Interviewer: What is the target, and where does the binder sit?

Designer: It is a nuclear transport factor 2 family protein from Flavobacteriales. The site is a stretch of sheet with adjoining loops, rich in aromatic side chains and also carrying charged ones. A 66-residue minibinder covers it, mainly with its first helix and second strand.

Interviewer: The target sequence is: MKNLILIGCLLLIFTSCEKKPRYTQNSEQIEIVKAAINDYDYQEWEKLMSHYADTAHIYYNTRSNVLSPKELAEFHKKNDVYFSTRAFEDENREYEMVEDNNGKTWVNFWGLWKGNLAANNKQIIIPVHITYQFIDNKIVTEYGYWNSSELQSELQKINTEKSATDSVQEPQAVEDIQEVIDIKDEDLE

The binder starts as: MSDEDRYYYVAIYARDKDGNRFLFAETPRILGLDEAEFQAEQALRGLEKIDPDDEYEFEAYVELAD

In silico complex, binder last:
Amino acid sequence: MKNLILIGCLLLIFTSCEKKPRYTQNSEQIEIVKAAINDYDYQEWEKLMSHYADTAHIYYNTRSNVLSPKELAEFHKKNDVYFSTRAFEDENREYEMVEDNNGKTWVNFWGLWKGNLAANNKQIIIPVHITYQFIDNKIVTEYGYWNSSELQSELQKINTEKSATDSVQEPQAVEDIQEVIDIKDEDLE
Amino acid sequence: MSDEDRYYYVAIYARDKDGNRFLFAETPRILGLDEAEFQAEQALRGLEKIDPDDEYEFEAYVELAD
């Protein structure tokens, strides 16, 4: 059984190789993600959008708020008003492609996002994970993950101190009519 | 019945060093259990890499999205 023992060992090795993750570190899709990250860094919004299928769906930390590629560009433009500078750090970028069990292609990105708040010059540093699904050479799905709690807290402090200067987007008082009705129901006791 | 014909989502919770637990992120609805479990696995792997000081313990749950 010496030959059968060798075949058995080879089969075990092949079984382990079949369970090996379907990951690669170099691909055309990885180069597209690198270009998209650079386009974001340099505010090249038309170039950024060109990497996406027109029907692409982008989800940042959420299951319910979906962005189209156009809305993604607008989302970044709106956020950019809070920062004097922001970009992903060059040296801490990692990229990886993976095939899932259904044959879908995903590219993982990890980066260190740095932004300086215009209002107080505070630097915010956020580690970011993004995964991109490709069909051919277009992004069709994007999931972004990061801890936004520090940034949200700092923006809330800034809004509290200077909310009057942003009067264009002040809430309408009319929407509180239902709350007034609820308060009166308690008073009718 | 097929798990691959149902919609799921992934709910990801973080627990800080003080034991406070909060919803960190969610995926949109995903068709099929295998795909949802893949996304849960990738999300945990990705979040572990962006938390090098182990500030959080992450947990992922695959749930029906019906």

What kind of evidence do we have?

Designer: The structures and binding effects may be plausible, but all are computed, not measured.

Interviewer: Call the best binder so far the template. What happens with asparagine in place of its Phe24 and lysine in place of Gly46?

Designer: The mutant is predicted to bind far worse, with no reliable placement. Phe24 normally rests against target Trp146 and Asn147, while the backbone of Gly46, in the first helix, hydrogen-bonds to target Trp110. Lysine may not fit there, though either replacement could be responsible.

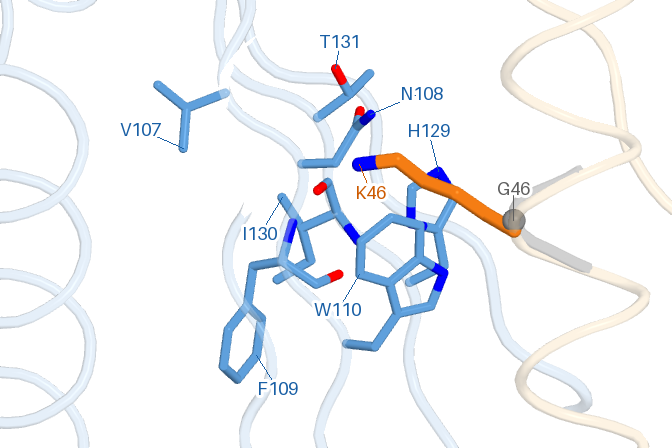
Lysine in place of Gly46, overlaid on the template's pose near target Trp110 and His129, with the old residue gray, the new orange and the target blue. Here and below, any dashes link polar atoms that lie close in one sampled model; some don't hold up in repeat predictions, and the text doesn't count them.

Interviewer: And methionine in place of Tyr9, with aspartate in place of Gly46?

Designer: A large predicted loss, again without a dependable pose. Tyr9, on the first strand, lies against target Arg63 in the template. Both mutants put a charged side chain at position 46, which suggests trouble where the helix approaches the target closely.

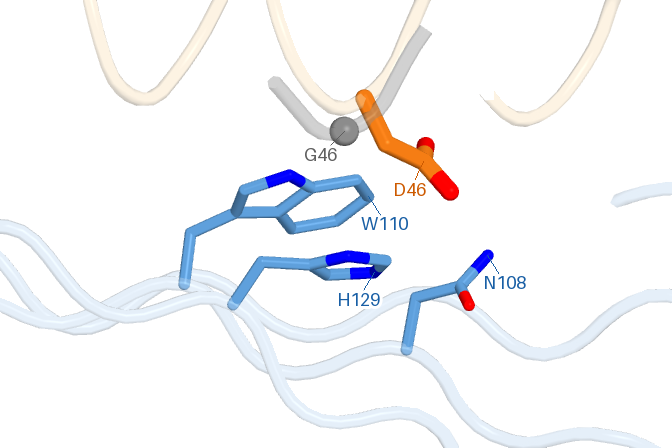
Aspartate in place of Gly46, with target Asn108, Trp110 and His129.

Interviewer: What about serine in place of Ala25 and asparagine in place of Phe38?

Designer: The modelled interaction gets weaker, and the placement becomes uncertain. In the template, Ala25 touches target Asn61 and Tyr145, and Phe38 covers target Val98, Asp100 and Trp106. Polar replacements probably suit these partly nonpolar patches less well.

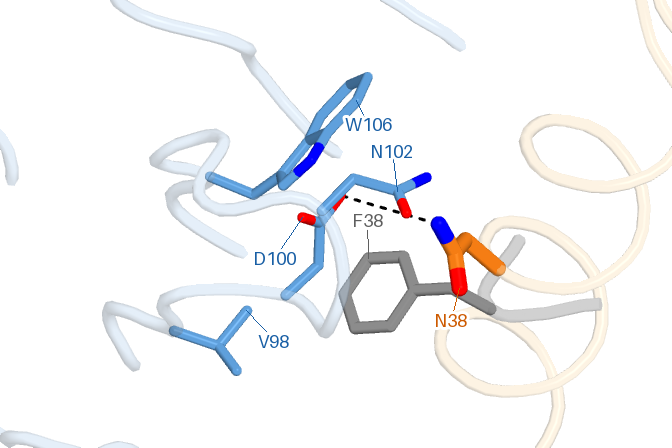
Asparagine in place of Phe38, with target Val98, Asp100 and Trp106.

Interviewer: Arginine in place of Lys49?

Designer: Predicted binding is about the same, so the template stays. This helix lysine lies on target Trp110 and forms a salt bridge with target Glu94. Arginine does likewise and also reaches target Glu96, without evident benefit.

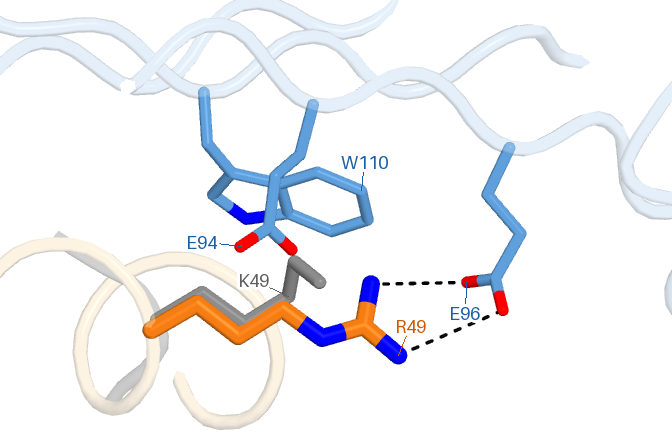
Arginine in place of Lys49, with the old binder overlaid on the new pose near target Glu94, Glu96 and Trp110.

Interviewer: And lysine in place of Arg45?

Designer: It is predicted to be harmless, but is not adopted. The salt bridge to target Glu96 survives, while packing moves from target Tyr23 to Trp110 as the binder shifts. Either positive side chain seems adequate.

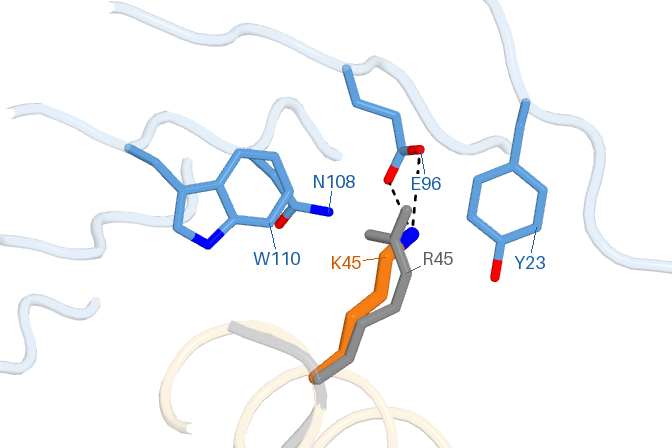
Lysine in place of Arg45, with target Tyr23, Glu96 and Trp110.

Interviewer: What about glycine in place of Tyr9, together with arginine in place of Lys49?

Designer: This is a better predicted binder and becomes the template. Gly9 hardly reaches target Arg63, but the binder resettles, and its Glu26 and Thr27 gain backbone hydrogen bonds to target Asn61 and Arg63. Arg49 again pairs with the target glutamates. Since arginine alone changes little, removing the tyrosine probably matters, perhaps by letting the backbone approach.

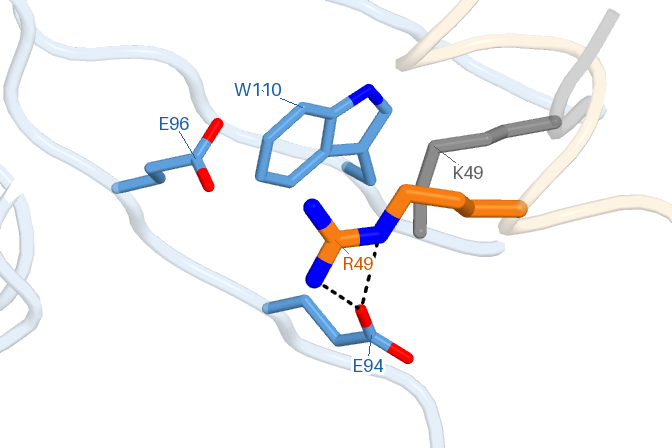
Arginine in place of Lys49, with target Glu94, Glu96 and Trp110.

Interviewer: Tyrosine in place of Thr27, and asparagine in place of Arg45?

Designer: The modelled interaction gets much weaker, and no convincing pose emerges. A bulky ring may disturb the loop where Thr27 meets target Arg63 and Tyr145, and neutral asparagine cannot keep the salt bridge to target Glu96. The effects cannot be separated here.

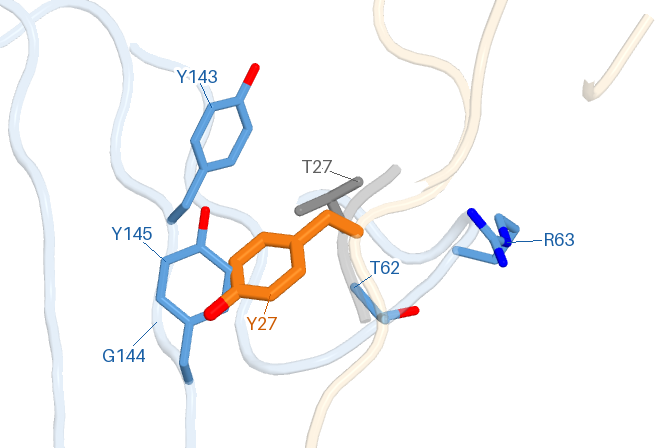
Tyrosine in place of Thr27, overlaid on the template's pose near target Arg63 and Tyr145.

Interviewer: How about alanine in place of Gly46 and serine in place of Ile50?

Designer: The pair is predicted to be very harmful. Ala46 keeps the backbone bond but presses its methyl against target Trp110 and His129. Ser50 gives up most of isoleucine's packing around target Trp110 and Pro127, and binder Glu26 loses its bond to target Asn61. Crowding, lost packing or both could explain it.

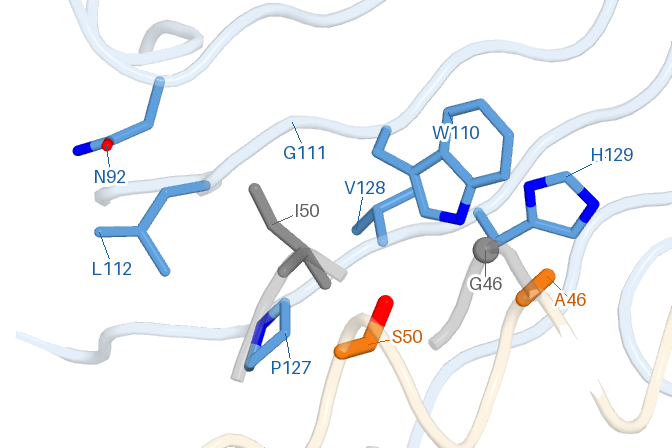
Serine in place of Ile50 and alanine in place of Gly46, with target Trp110, Pro127 and His129.

Interviewer: Tyrosine in place of Pro52?

Designer: A predicted gain, and it is carried forward. Proline, in the second helix, has no lasting target contact, whereas tyrosine lies against target Pro127. Aromatic rings pack well on proline, which may explain the gain, although the pose also shifts and binder Phe38 picks up target Pro21.

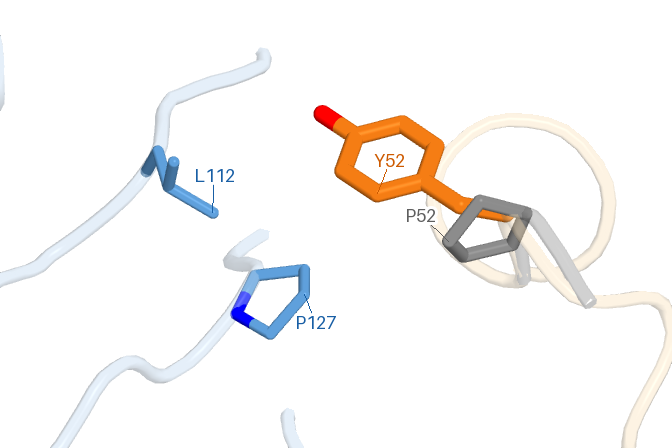
Tyrosine in place of Pro52, with the old binder overlaid on the new pose near target Leu112 and Pro127.

Interviewer: What does phenylalanine in place of Ala43 do?

Designer: It makes a far poorer predicted binder. Alanine sits against target Tyr145. The ring reaches target His129 too, but the binder moves, and its Phe24 loses target Trp146 and Asn147. Extra bulk on the helix seems to dislodge the second strand.

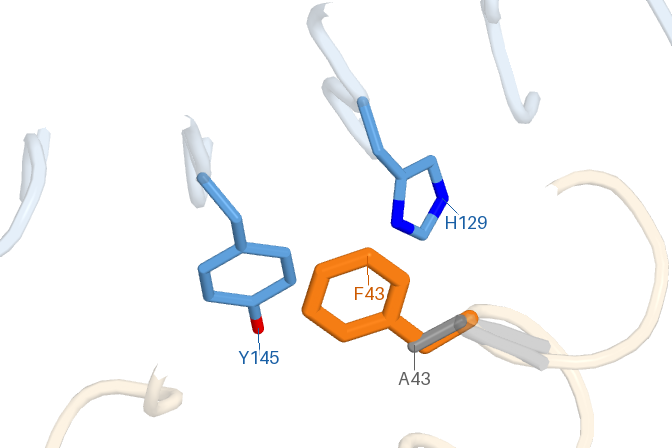
Phenylalanine in place of Ala43, with the old binder overlaid on the new pose near target His129 and Tyr145.

Interviewer: And glycine in place of Ala43?

Designer: That mutant is predicted to bind worse. Its packing on target Tyr145 disappears, and glycine also tends to loosen helices. A methyl group looks about the size this spot accommodates.

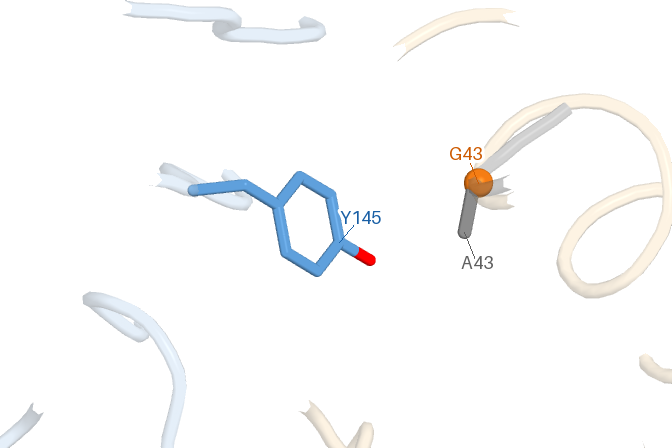
Glycine in place of Ala43, with target Tyr145.

Interviewer: What about tyrosine in place of Thr27 by itself?

Designer: The predicted loss is large. Tyrosine finds target Tyr145 but gives up the backbone bond to target Arg63, and in the shifted pose binder Tyr52 leaves target Pro127. The loop apparently cannot take a ring without disturbing distant contacts.

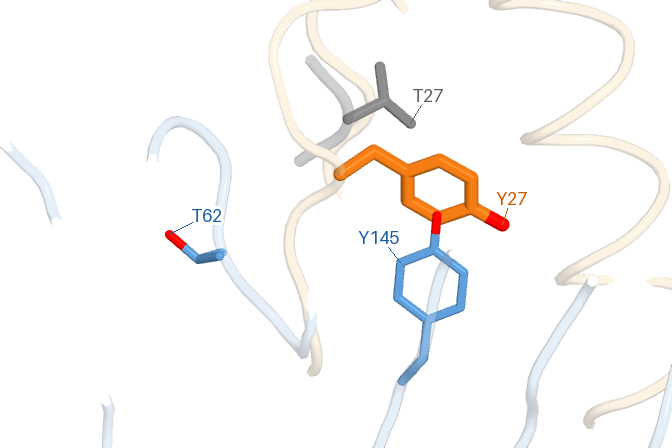
Tyrosine in place of Thr27, with target Thr62 and Tyr145.

Interviewer: Methionine in place of Gln42?

Designer: It is predicted to bind much worse. From the first helix, glutamine hydrogen-bonds to target Tyr23 and Asn108. Methionine loses those bonds, making a backbone bond to target His129 instead. The side chains are similar in size, so the missing amide is the likely cause.

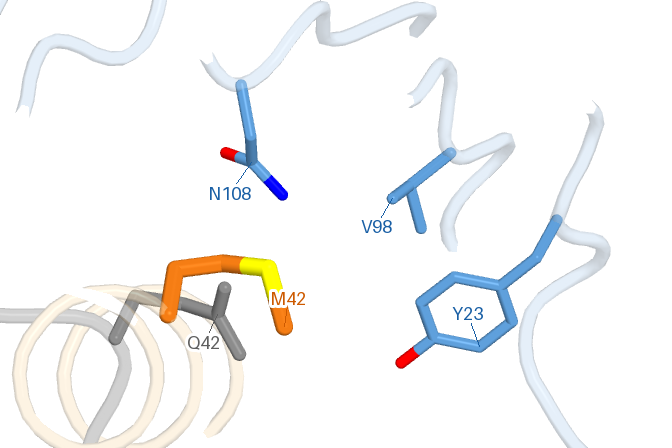
Methionine in place of Gln42, with target Tyr23, Val98 and Asn108.

Interviewer: And tyrosine in place of Ala25, plus histidine in place of Glu26?

Designer: The modelled interaction gets far weaker. Tyr25 stays on target Tyr145 and bonds to target His129, but His26 loses glutamate's salt bridge to target Arg63 and its backbone pairing with target Thr62. Added bulk or lost charge may unseat this strand.

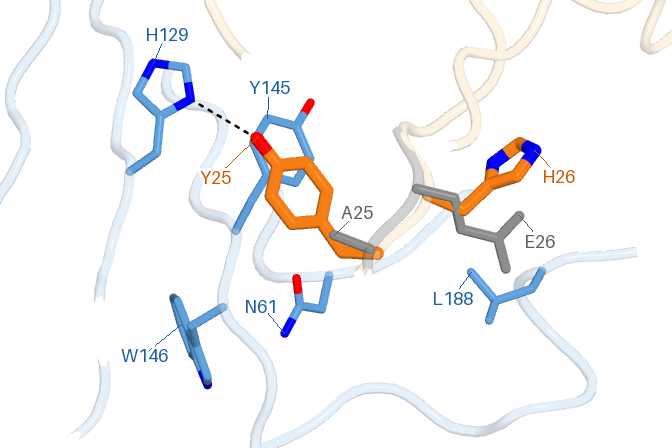
Histidine in place of Glu26 and tyrosine in place of Ala25, with the old binder overlaid on the new pose near target Asn61, His129 and Tyr145.

Interviewer: What about asparagine in place of Gln42, with serine in place of Ile50?

Designer: Together they are predicted to be helpful, and both enter the template. The shorter amide keeps target Asn108 and exchanges target Tyr23 for Thr131. Ser50 only grazes target Trp110, yet the binder shifts, and its Phe24 and Glu26 gain backbone bonds to target Asn61. Neither replacement earns sole credit, but serine's acceptability here casts suspicion on Ala46 in the earlier pair.

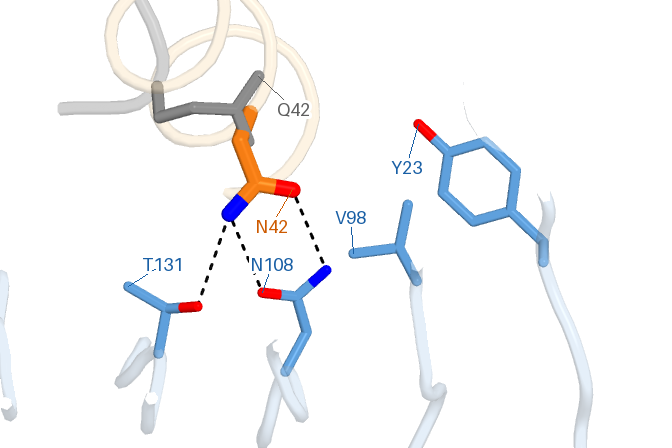
Asparagine in place of Gln42, with target Tyr23, Asn108 and Thr131.

Interviewer: Histidine in place of Phe24?

Designer: This is a much poorer predicted binder. Histidine keeps the contacts with target Asn61 and Asn147, so nothing local explains it. Elsewhere, binder Asp51 and Tyr52 lose contacts around target Pro127 and Trp146, suggesting an indirect effect.

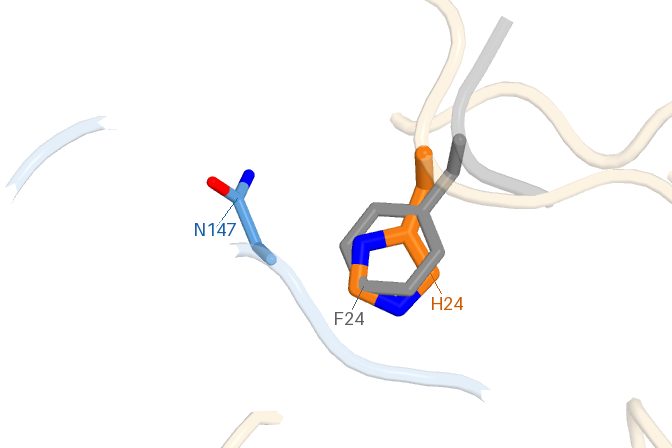
Histidine in place of Phe24, with target Asn147.

Interviewer: Lysine in place of Leu33, and phenylalanine in place of Tyr52?

Designer: They bring a predicted loss. Position 33 has no stable target contact either way. In this template Tyr52 hydrogen-bonds to the target at Pro127 and Asn147, while phenylalanine lacks those bonds and moves to target Asn92 and Leu112. The missing hydroxyl is a plausible cause, though Lys33 may contribute.

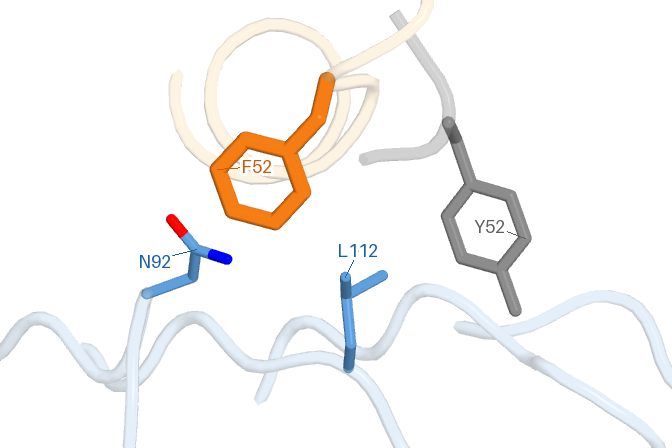
Phenylalanine in place of Tyr52, with the old binder overlaid on the new pose near target Asn92 and Leu112.

Interviewer: And glutamate in place of Gly9, with tyrosine in place of Asn42?

Designer: The mutant is predicted to bind far worse. Glu9 gains a salt bridge to target Arg63, and Tyr42 keeps asparagine's partners while adding packing on target Val98 and Trp106. However, the second strand loses its backbone bonds to target Asn61. The larger side chains may hold it away.

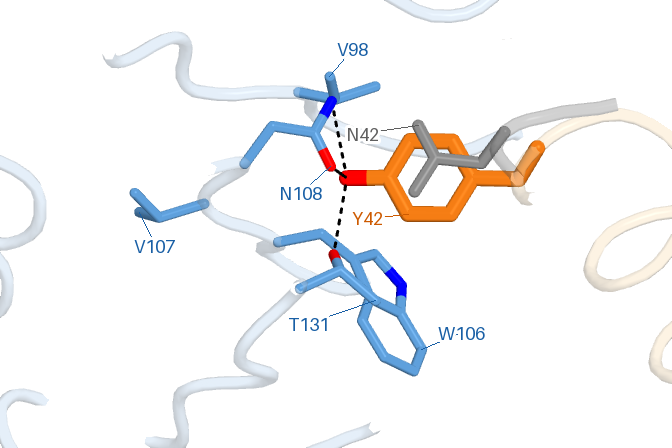
Tyrosine in place of Asn42, with target Val98, Trp106, Asn108 and Thr131.

Interviewer: Which design comes out best overall?

Designer: The one carrying Gly9, Asn42, Arg49, Ser50 and Tyr52, which is predicted to bind far better than the start, with a confidently modelled interface. Its sequence is: MSDEDRYYGVAIYARDKDGNRFLFAETPRILGLDEAEFQAENALRGLERSDYDDEYEFEAYVELAD

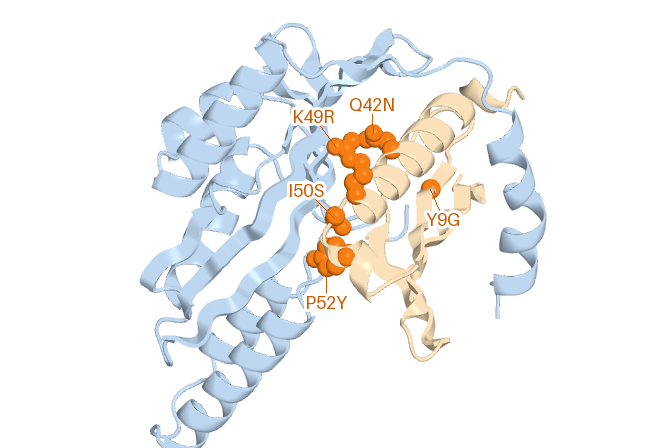
The final complex, with the target pale blue, the binder pale orange and side chains differing from the start as orange spheres.

Interviewer: So what does this target want from a binder?

Designer: Along the first helix, the predictions favor a nonpolar ring at 38 over target Val98 and Trp106, an amide at 42 for target Asn108, alanine at 43 against target Tyr145, and glycine at 46 beside target Trp110. Positive side chains at 45 and 49 meet the target's glutamates.

Elsewhere they favor phenylalanine at 24, glutamate at 26 for target Arg63, and tyrosine at 52 on target Pro127. Small residues at 9, 25 and 27 appear to let the backbone bond to the target's Asn61 to Arg63 loop. They argue against bulk at 27, 43 or 46 and against removing the hydrogen-bonding groups at 42 and probably 52. Extra side-chain contacts are a poor trade in these models when they displace the binder's second strand.